Fitting an antibody Fv to a bacterial transcriptional regulator

The surface this antibody Fv covers is a patch of helices and adjoining loops on a DNA-binding transcriptional regulator from Enterobacteriaceae. It offers tryptophans and aliphatic side chains for packing, interspersed with basic and acidic residues. All structures and binding outcomes described here are computed, not measured.

The target sequence, which may be one domain of the protein, is: MTGGDLTAASVTAELWGKFLIALFECWVRADISRISIELFDATLQKWCGSENPQPRRGCQACDWHRLCPHAREETPDNVLCAGYQAFYSYSAPHMRVMRDLIKQHRSPMELMTMLR

The starting Fv is: VH: EVQLVESGGGLVQPGGSLRLSCAASGFTFSDYYMNWVRQAPGKGLEWVGQILDKLLNYTTHYAESVKGRFTISRDDSKNSLYLQMNSLKTEDTAVYYCARNGEITGELKYWGQGTTVTVSS VL: DIVMTQTPLSLSVTPGQPASISCKSSQSLVLNNGVSYVNWVLQKPGQSPQRLIYENSNRDSGVPDRFSGSGSGTDFTLKISRVEAEDVGVYYCMQDLSNPTFGQGTKLEIK

Folding the sequences together gives this model.
């Protein structure tokens, strides 16, 4: 889909966000540190890091640009942005708990126990 | 826009009680830890305590100076944070701020305007 | 609790000159992932505190680039490359590795 088909792109982004959230729910409850999912590992790594690079034009107003790999690409307008934003927003409380566990020299896998 | 508005400050005698409120807007309140920080007149900032989110069962932490006398609570359905202060002492006289963490990074990014508590005979 | 010690407690600076504020912690604020859990907060006269720098070196949105944070381990520094009149106020370092604690504050005044 192209940027010229915004209605179809909006439906596609919504479905992408729902897919990522559903996948994350499975992973965060059973699979932290047991199954490597690049998006989730990278998201947690960025929660734990201190990098704050300048986002590309079009991403400066996004609250989640620090987590998003697309904020550093040549074409900052991603038709899936709303889907990623939904995922980053949904996962933020979980990622914060995992980051805080790591700060205390504890395993992020402890979150799985807390969610049972 | 994130907004935090404290209320409930006033004059109270030593040994008395007072309940402060913080009304939150512009964000999903239930997703965030919330903090109270105070500042005695002419003095620096002192963290009072924190209440965590639902995932951590609203666990609370307190500075030693207030432990046993102050209770932090929240009502996520009302987007509200509370500080119940009992057995107040003159050294509790301060401006009390509520504060929220950043979306991703760092504690105490957003601060309210503060509410003044005066504990005096 | 982690103790944060600031020096100096008061600083008077001619406009356009640099300023430097030191903060020492009672234990390391750096984890093995390289992150330093120190923040800098400014309280301008009559205003609520505002965070300037988080995780040692990251400026919050809207903070001028004349402000910079650096340091490692237990020793951290806030620098203002050229002080302006709007920079007056009290600067606090604060750690957030554990329950937050603040330094005593450094009052910045214009000479």
């Amino acid at each position: 889909m192209t940027g010229g088909d915004l209605t179809a792109a909006s439906v596609t982004a919504e479905l992408w966000g729902k897919f990522l959230i559903a996948l994350f729910e499975c992973w965060v409850r059973a699979d932290i540190s047991r199954i490597s999912i690049e998006l989730f590992d990278a998201t947690l790594q960025k929660w734990c890091g201190s990098e704050n690079p300048q986002p590309r034009r079009g991403c400066q107003a996004c609250d989640w640009h620090r987590l998003c790999p697309h904020a550093r690409e040549e074409t900052p307008d991603n038709v899936l942005c709303a889907g990623y934003q939904a995922f980053y927003s949904y996962s933020a409380p979980h990622m914060r708990v995992m980051r805080d566990l790591i700060k205390q020299h504890r395993s992020p896998m402890e979150l799985m126990t807390m969610l049972r | 826009e994130v907004q935090l508005v404290e209320s409930g400050g006033g004059l109270v005698q030593p040994g008395g009680s007072l309940r402060l409120s913080c009304a939150a807007s512009g964000f999903t309140f239930s997703d965030y830890y919330m903090n109270w920080v105070r500042q005695a007149p002419g003095k620096g900032l002192e963290w009072v305590g924190q209440i965590l989110d639902k995932l951590l069962n609203y666990t609370t932490h307190y500075a030693e100076s207030v432990k046993g006398r102050f209770t932090i609570s929240r009502d996520d359905s009302k987007n509200s944070l509370y500080l119940q202060m009992n057995s107040l002492k003159t050294e509790d006289t301060a401006v009390y701020y509520c504060a929220r963490n950043g979306e991703i990074t760092g504690e105490l990014k957003y601060w309210g305007q503060g509410t003044t508590v005066t504990v005096s005979s | 609790d982690i103790v944060m010690t600031q020096t100096p407690l008061s600083l008077s600076v001619t406009p356009g000159q640099p300023a430097s504020i030191s903060c020492k912690s009672s234990q390391s604020l750096v984890l093995n992932n390289g992150v330093s859990y120190v923040n800098w907060v400014l309280q301008k006269p009559g205003q609520s505190p505002q965070r300037l720098i988080y995780e040692n070196s990251n400026r919050d949105s809207g903070v001028p680039d004349r402000f910079s944070g650096s340091g490692s381990g237990t020793d951290f520094t806030l620098k203002i490359s050229r002080v302006e009149a709007e920079d007056v106020g009290v600067y606090y370092c604060m750690q957030d590795l554990s329950n937050p604690t603040f330094g005593q504050g450094t009052k910045l005044e214009i000479k």

Numbering is sequential along each chain and follows no antibody scheme. Binder residues are marked VH or VL, and unmarked residues belong to the target.

At the outset, VH Y33 lies against the helical residues R96 and D100, with VH L55 and VH L56 nearby around V97. VH I104 rests on W47, W64, R66 and L67, while VL covers K103 and the stretch from C48 to N52. Each step makes a substitution in the incumbent, the best design so far, and only a predicted improvement is carried forward.

Step 1, VH Y33R in CDR-H1, is predicted to weaken binding. The tyrosine packs against R96 and D100 and hydrogen bonds to D100. Arginine might pair with that aspartate, but it would also bring positive charge toward R96. The variant cannot be placed reliably on the target, so repulsion is only a possible explanation.

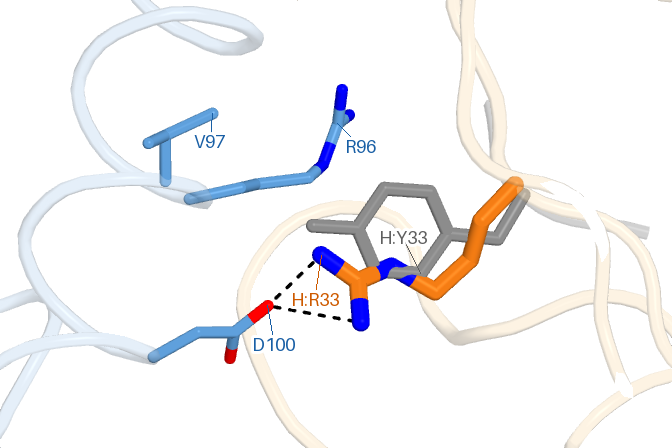
VH Y33R is shown near R96, V97 and D100, with the old side chain gray, the new one orange and the target residues blue. Here and below, any dashes link polar atoms that lie close in one sampled model; the discussion ignores those that don't recur across predictions.

In step 2, VH Y33H is expected to give a weaker binder. Histidine is aromatic and can form hydrogen bonds, but it is shorter than tyrosine and may not reach D100. Again the modelled complex is too uncertain to supply new contacts.

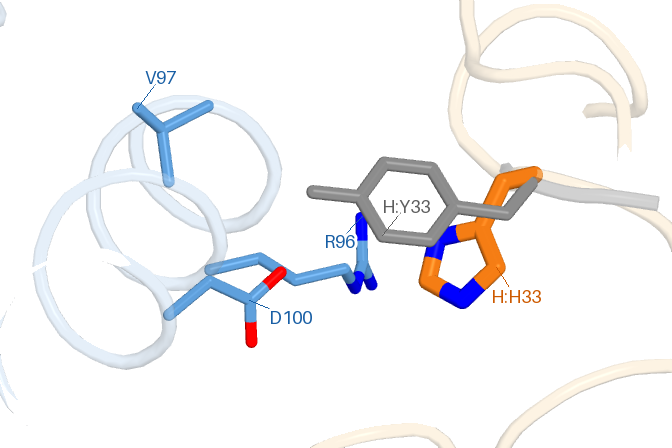
VH Y33H is shown with target residues R96, V97 and D100.

Step 3 makes VH I104W in CDR-H3, and the variant is predicted to bind worse. Tryptophan keeps the isoleucine's packing partners and its backbone hydrogen bond to R99, and also touches D63. However, neighbouring VH T105 loses its packing and hydrogen bond with R66, which suggests that the large ring disturbs the fit of the loop.

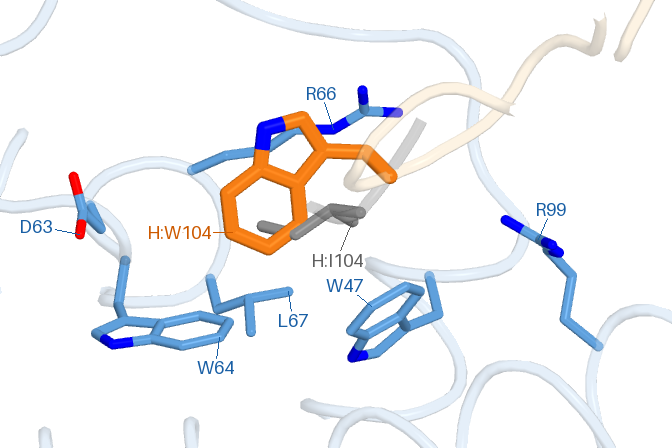
VH I104W is shown among target residues W47, D63, W64, R66, L67 and R99.

Step 4, the framework substitution VL Y54V, leaves predicted binding about the same. The tyrosine hydrogen bonds to N52, whereas valine makes no consistent contact, and VL E55 also comes away from S50. These contacts with the target loop appear dispensable, but removing them brings no advantage.

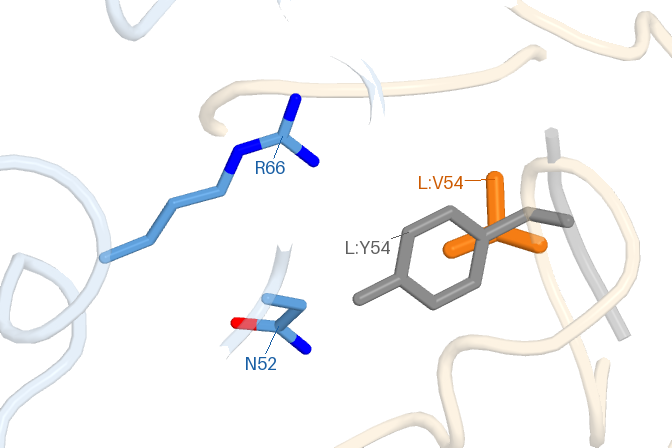
VL Y54V is shown with target residues N52 and R66.

In step 5, VL V35Y in CDR-L1 is predicted to weaken binding greatly. Valine sits against G49 and S50, and packing against glycine usually means a close approach to the backbone. There may be no room for a tyrosine ring, although the variant yields no dependable structure in which to check this.

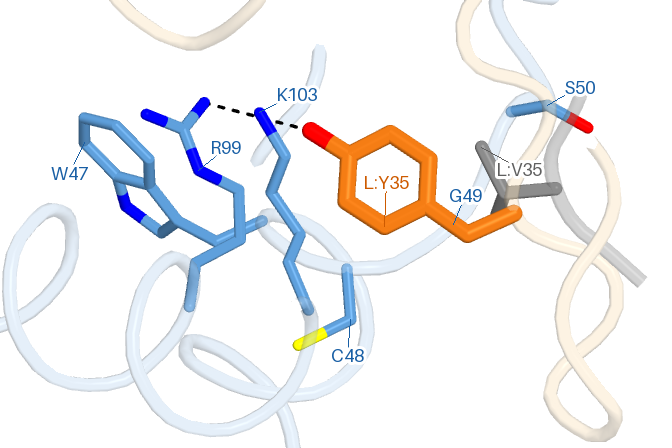
VL V35Y is shown with target residues W47, C48, G49, S50, R99 and K103.

Step 6, VH Y32R in CDR-H1, makes little difference to predicted binding. Tyrosine packing against R96 gives way to a positive charge close to that same arginine. This looks unfavorable, and the contacts do not clearly explain why it is tolerated.

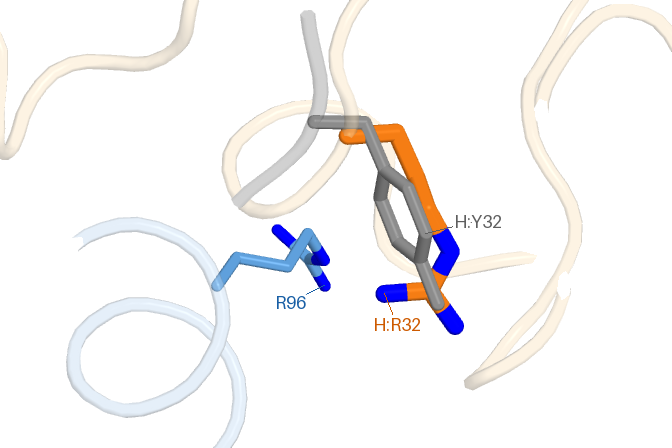
VH Y32R is shown beside target residue R96.

With VH G102E in CDR-H3, the step 7 variant is expected to bind about as well as the incumbent. Glycine only grazes R96, and glutamate finds no lasting partner. Elsewhere, VH D53 gains a salt bridge to R96, while VH Y32 and VH E103 lose contacts with it. Such gains and losses may cancel, and the starting design remains the incumbent.

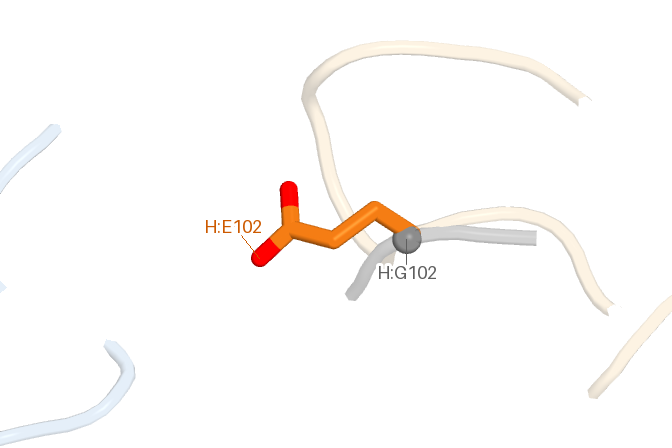
VH G102E is shown with no target residue near enough to draw.

Step 8, VH N101D in CDR-H3, is predicted to strengthen binding. Asparagine has no stable contact with the target, but the similarly sized aspartate forms a salt bridge with R96. Among the accompanying shifts, the backbone hydrogen bond of VH E103 moves from R96 to R99, and VL Y37 gains a hydrogen bond to the backbone of C48. The salt bridge is the likeliest source of the gain, and comparison with step 7 suggests that the position of the negative charge matters. This variant becomes the incumbent.

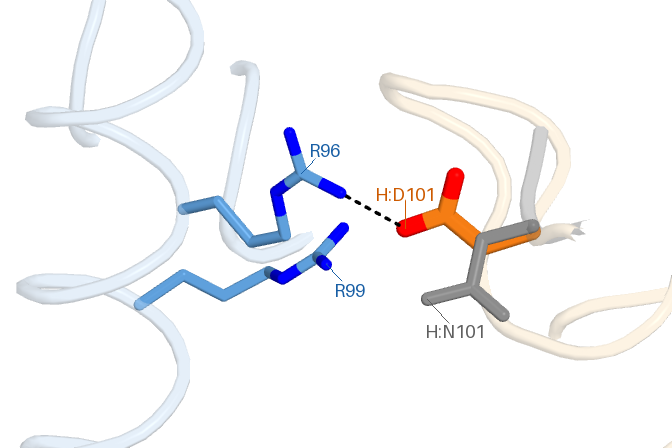
VH N101D is shown with target residues R96 and R99.

In step 9, VH I104Q leaves predicted binding essentially unchanged. Glutamine preserves packing against W47, W64 and L67. It trades the isoleucine's packing against R66 and backbone bond to R99 for a hydrogen bond to the D63 backbone and a backbone hydrogen bond to R66. The site seems to tolerate a polar side chain of moderate size, but isoleucine stays.

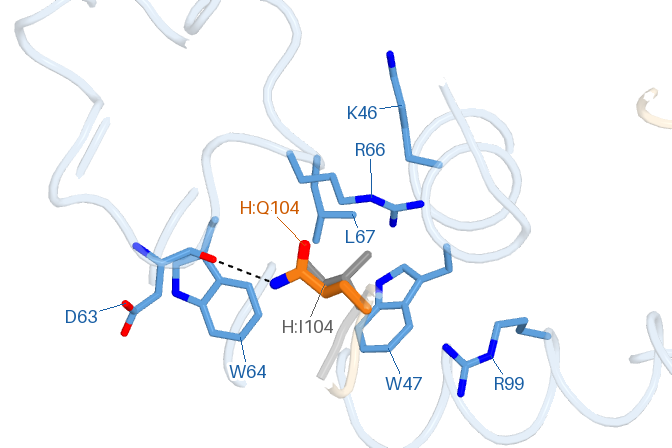
VH I104Q is shown among target residues W47, D63, W64, R66, L67 and R99.

Step 10 introduces VH L56P in CDR-H2, and the result is expected to be a stronger binder. Leucine touches V97 and M114, while proline touches only V97. Meanwhile VH L55 gains packing against L111, and VH Y33 against D100. Proline restricts the backbone and may hold the loop in a shape that seats these residues better. The incumbent now carries VH L56P/N101D.

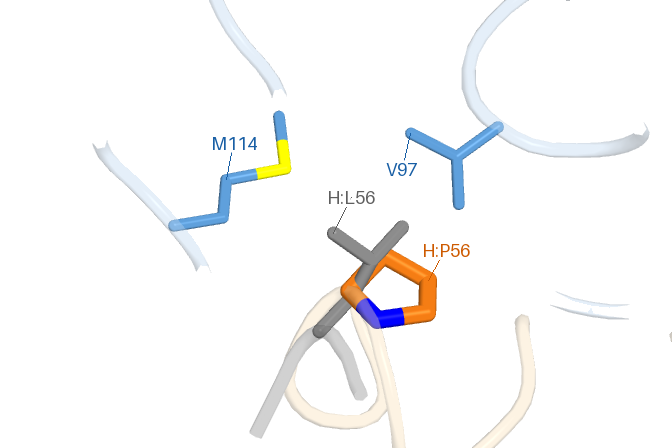
VH L56P is shown with target residues V97 and M114.

Step 11, VH I104V, is predicted to have little effect on binding. In this incumbent, isoleucine lies against W47, W64 and L67. The shorter valine gives up W64 but touches R66 and makes backbone hydrogen bonds to R66 and R99. The exchange appears roughly even and is not kept.

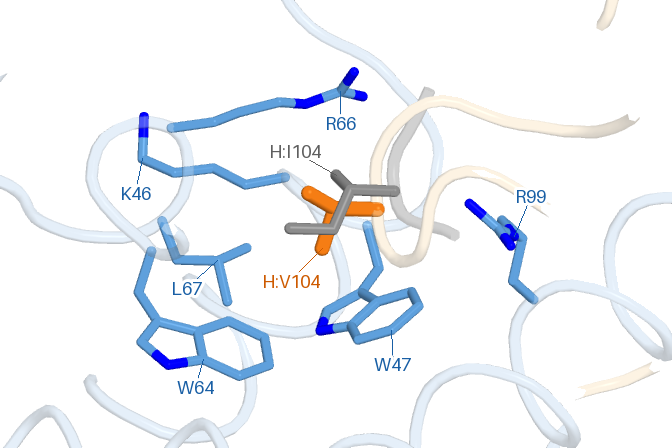
VH I104V is shown among target residues W47, W64, R66, L67 and R99.

The step 12 variant, with VL L97W in CDR-L3, is predicted to bind worse. Leucine rests against K103, whose long side chain offers a hydrocarbon surface. Tryptophan contacts H105 instead, and VH Y33 loses its packing against D100. The new contact apparently fails to repay these losses.

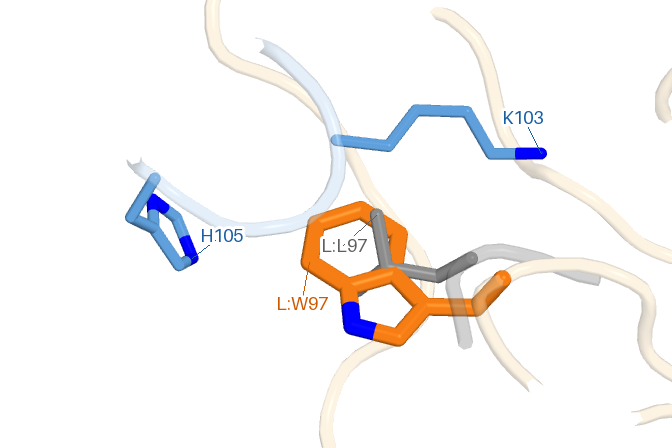
VL L97W is shown with target residues K103 and H105.

In step 13, VH Y33E is predicted to weaken binding. Glutamate still packs against R96 and gains a salt bridge to R99, but it replaces the hydrogen bond to D100 with a nearby like charge. Further salt bridges form elsewhere, while VH L55 leaves L111 and VH P56 shifts from V97 to M114. The mismatch at D100 plausibly outweighs the added charge pairs.

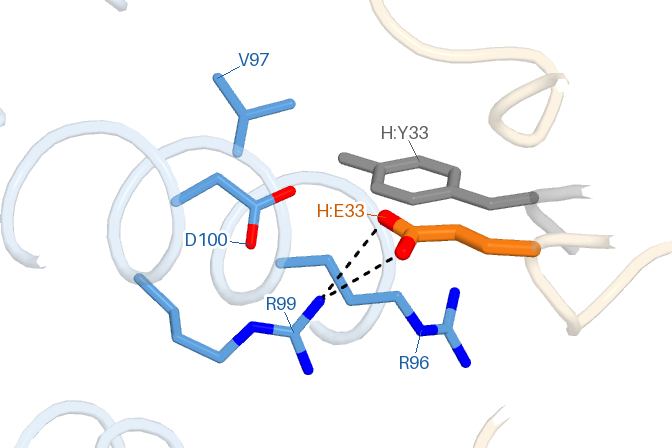
VH Y33E is shown with target residues R96, V97, R99 and D100.

Step 14, VH Y33F, is expected to produce a weaker binder. Phenylalanine keeps the packing against R96 but loses both the packing and the hydrogen bond with D100. Because it lacks only the tyrosine hydroxyl, this is the cleanest evidence that the bond to D100 matters, an inference consistent with the arginine, histidine and glutamate variants.

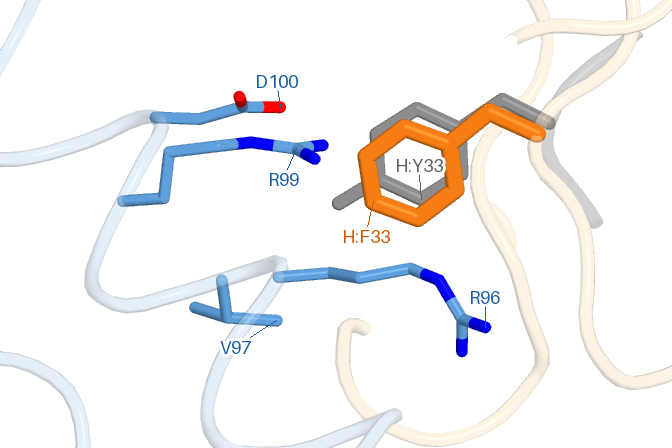
VH Y33F is shown with target residues R96, V97, R99 and D100.

Step 15 makes VH E103Q in CDR-H3, and the variant is predicted to bind better. Both residues pack against W47 and make a backbone hydrogen bond to R99, and VH L55 loses its contact with L111, so the contacts do not explain the gain. In the starting design the glutamate lies near D63, and removing its charge may ease some remaining repulsion. The substitution is kept.

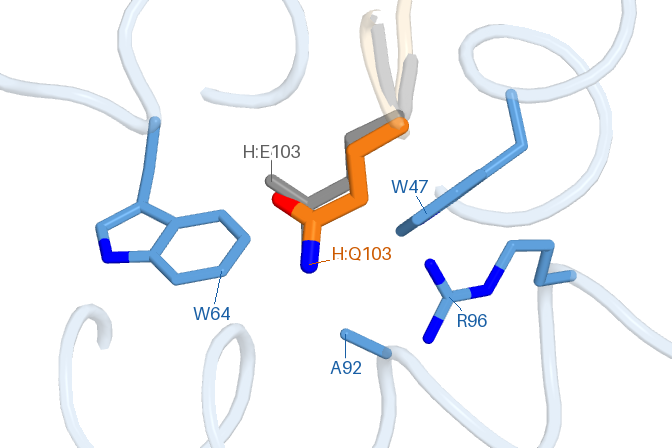
VH E103Q is shown with target residues W47, W64, A92 and R96.

The best design overall carries VH L56P/N101D/E103Q with VL unchanged. It is predicted to bind far better than the starting Fv, and its interface is modelled with confidence.

Its sequence is: VH: EVQLVESGGGLVQPGGSLRLSCAASGFTFSDYYMNWVRQAPGKGLEWVGQILDKLPNYTTHYAESVKGRFTISRDDSKNSLYLQMNSLKTEDTAVYYCARDGQITGELKYWGQGTTVTVSS VL: DIVMTQTPLSLSVTPGQPASISCKSSQSLVLNNGVSYVNWVLQKPGQSPQRLIYENSNRDSGVPDRFSGSGSGTDFTLKISRVEAEDVGVYYCMQDLSNPTFGQGTKLEIK

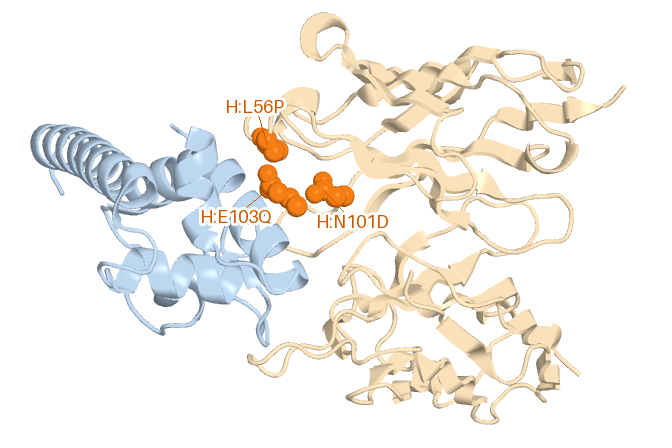
The whole final complex is shown with the target pale blue, the binder pale orange and the side chains of VH L56P/N101D/E103Q as orange spheres.

Against this target, the predictions favor a binder that meets both R96 and D100, with aspartate at VH 101 pairing with the arginine and tyrosine at VH 33 offering its ring to R96 and its hydroxyl to D100. Nearby, they favor proline at VH 56 against V97, alongside the leucine at VH 55 that covers P93, H94, V97 and L115. Around W47, neutral glutamine is preferred to glutamate at VH 103, and VH 104 takes a side chain of modest size, with isoleucine, valine and glutamine faring alike.

In VL, the predictions favor keeping a compact valine at VL 35 against G49 and leucine at VL 97 against K103, a lysine also held by VL L31, VL Y37 and VL D96. They argue against large aromatic rings at VH 104, VL 35 and VL 97, and against giving up the tyrosine at VH 33, even in exchange for a salt bridge.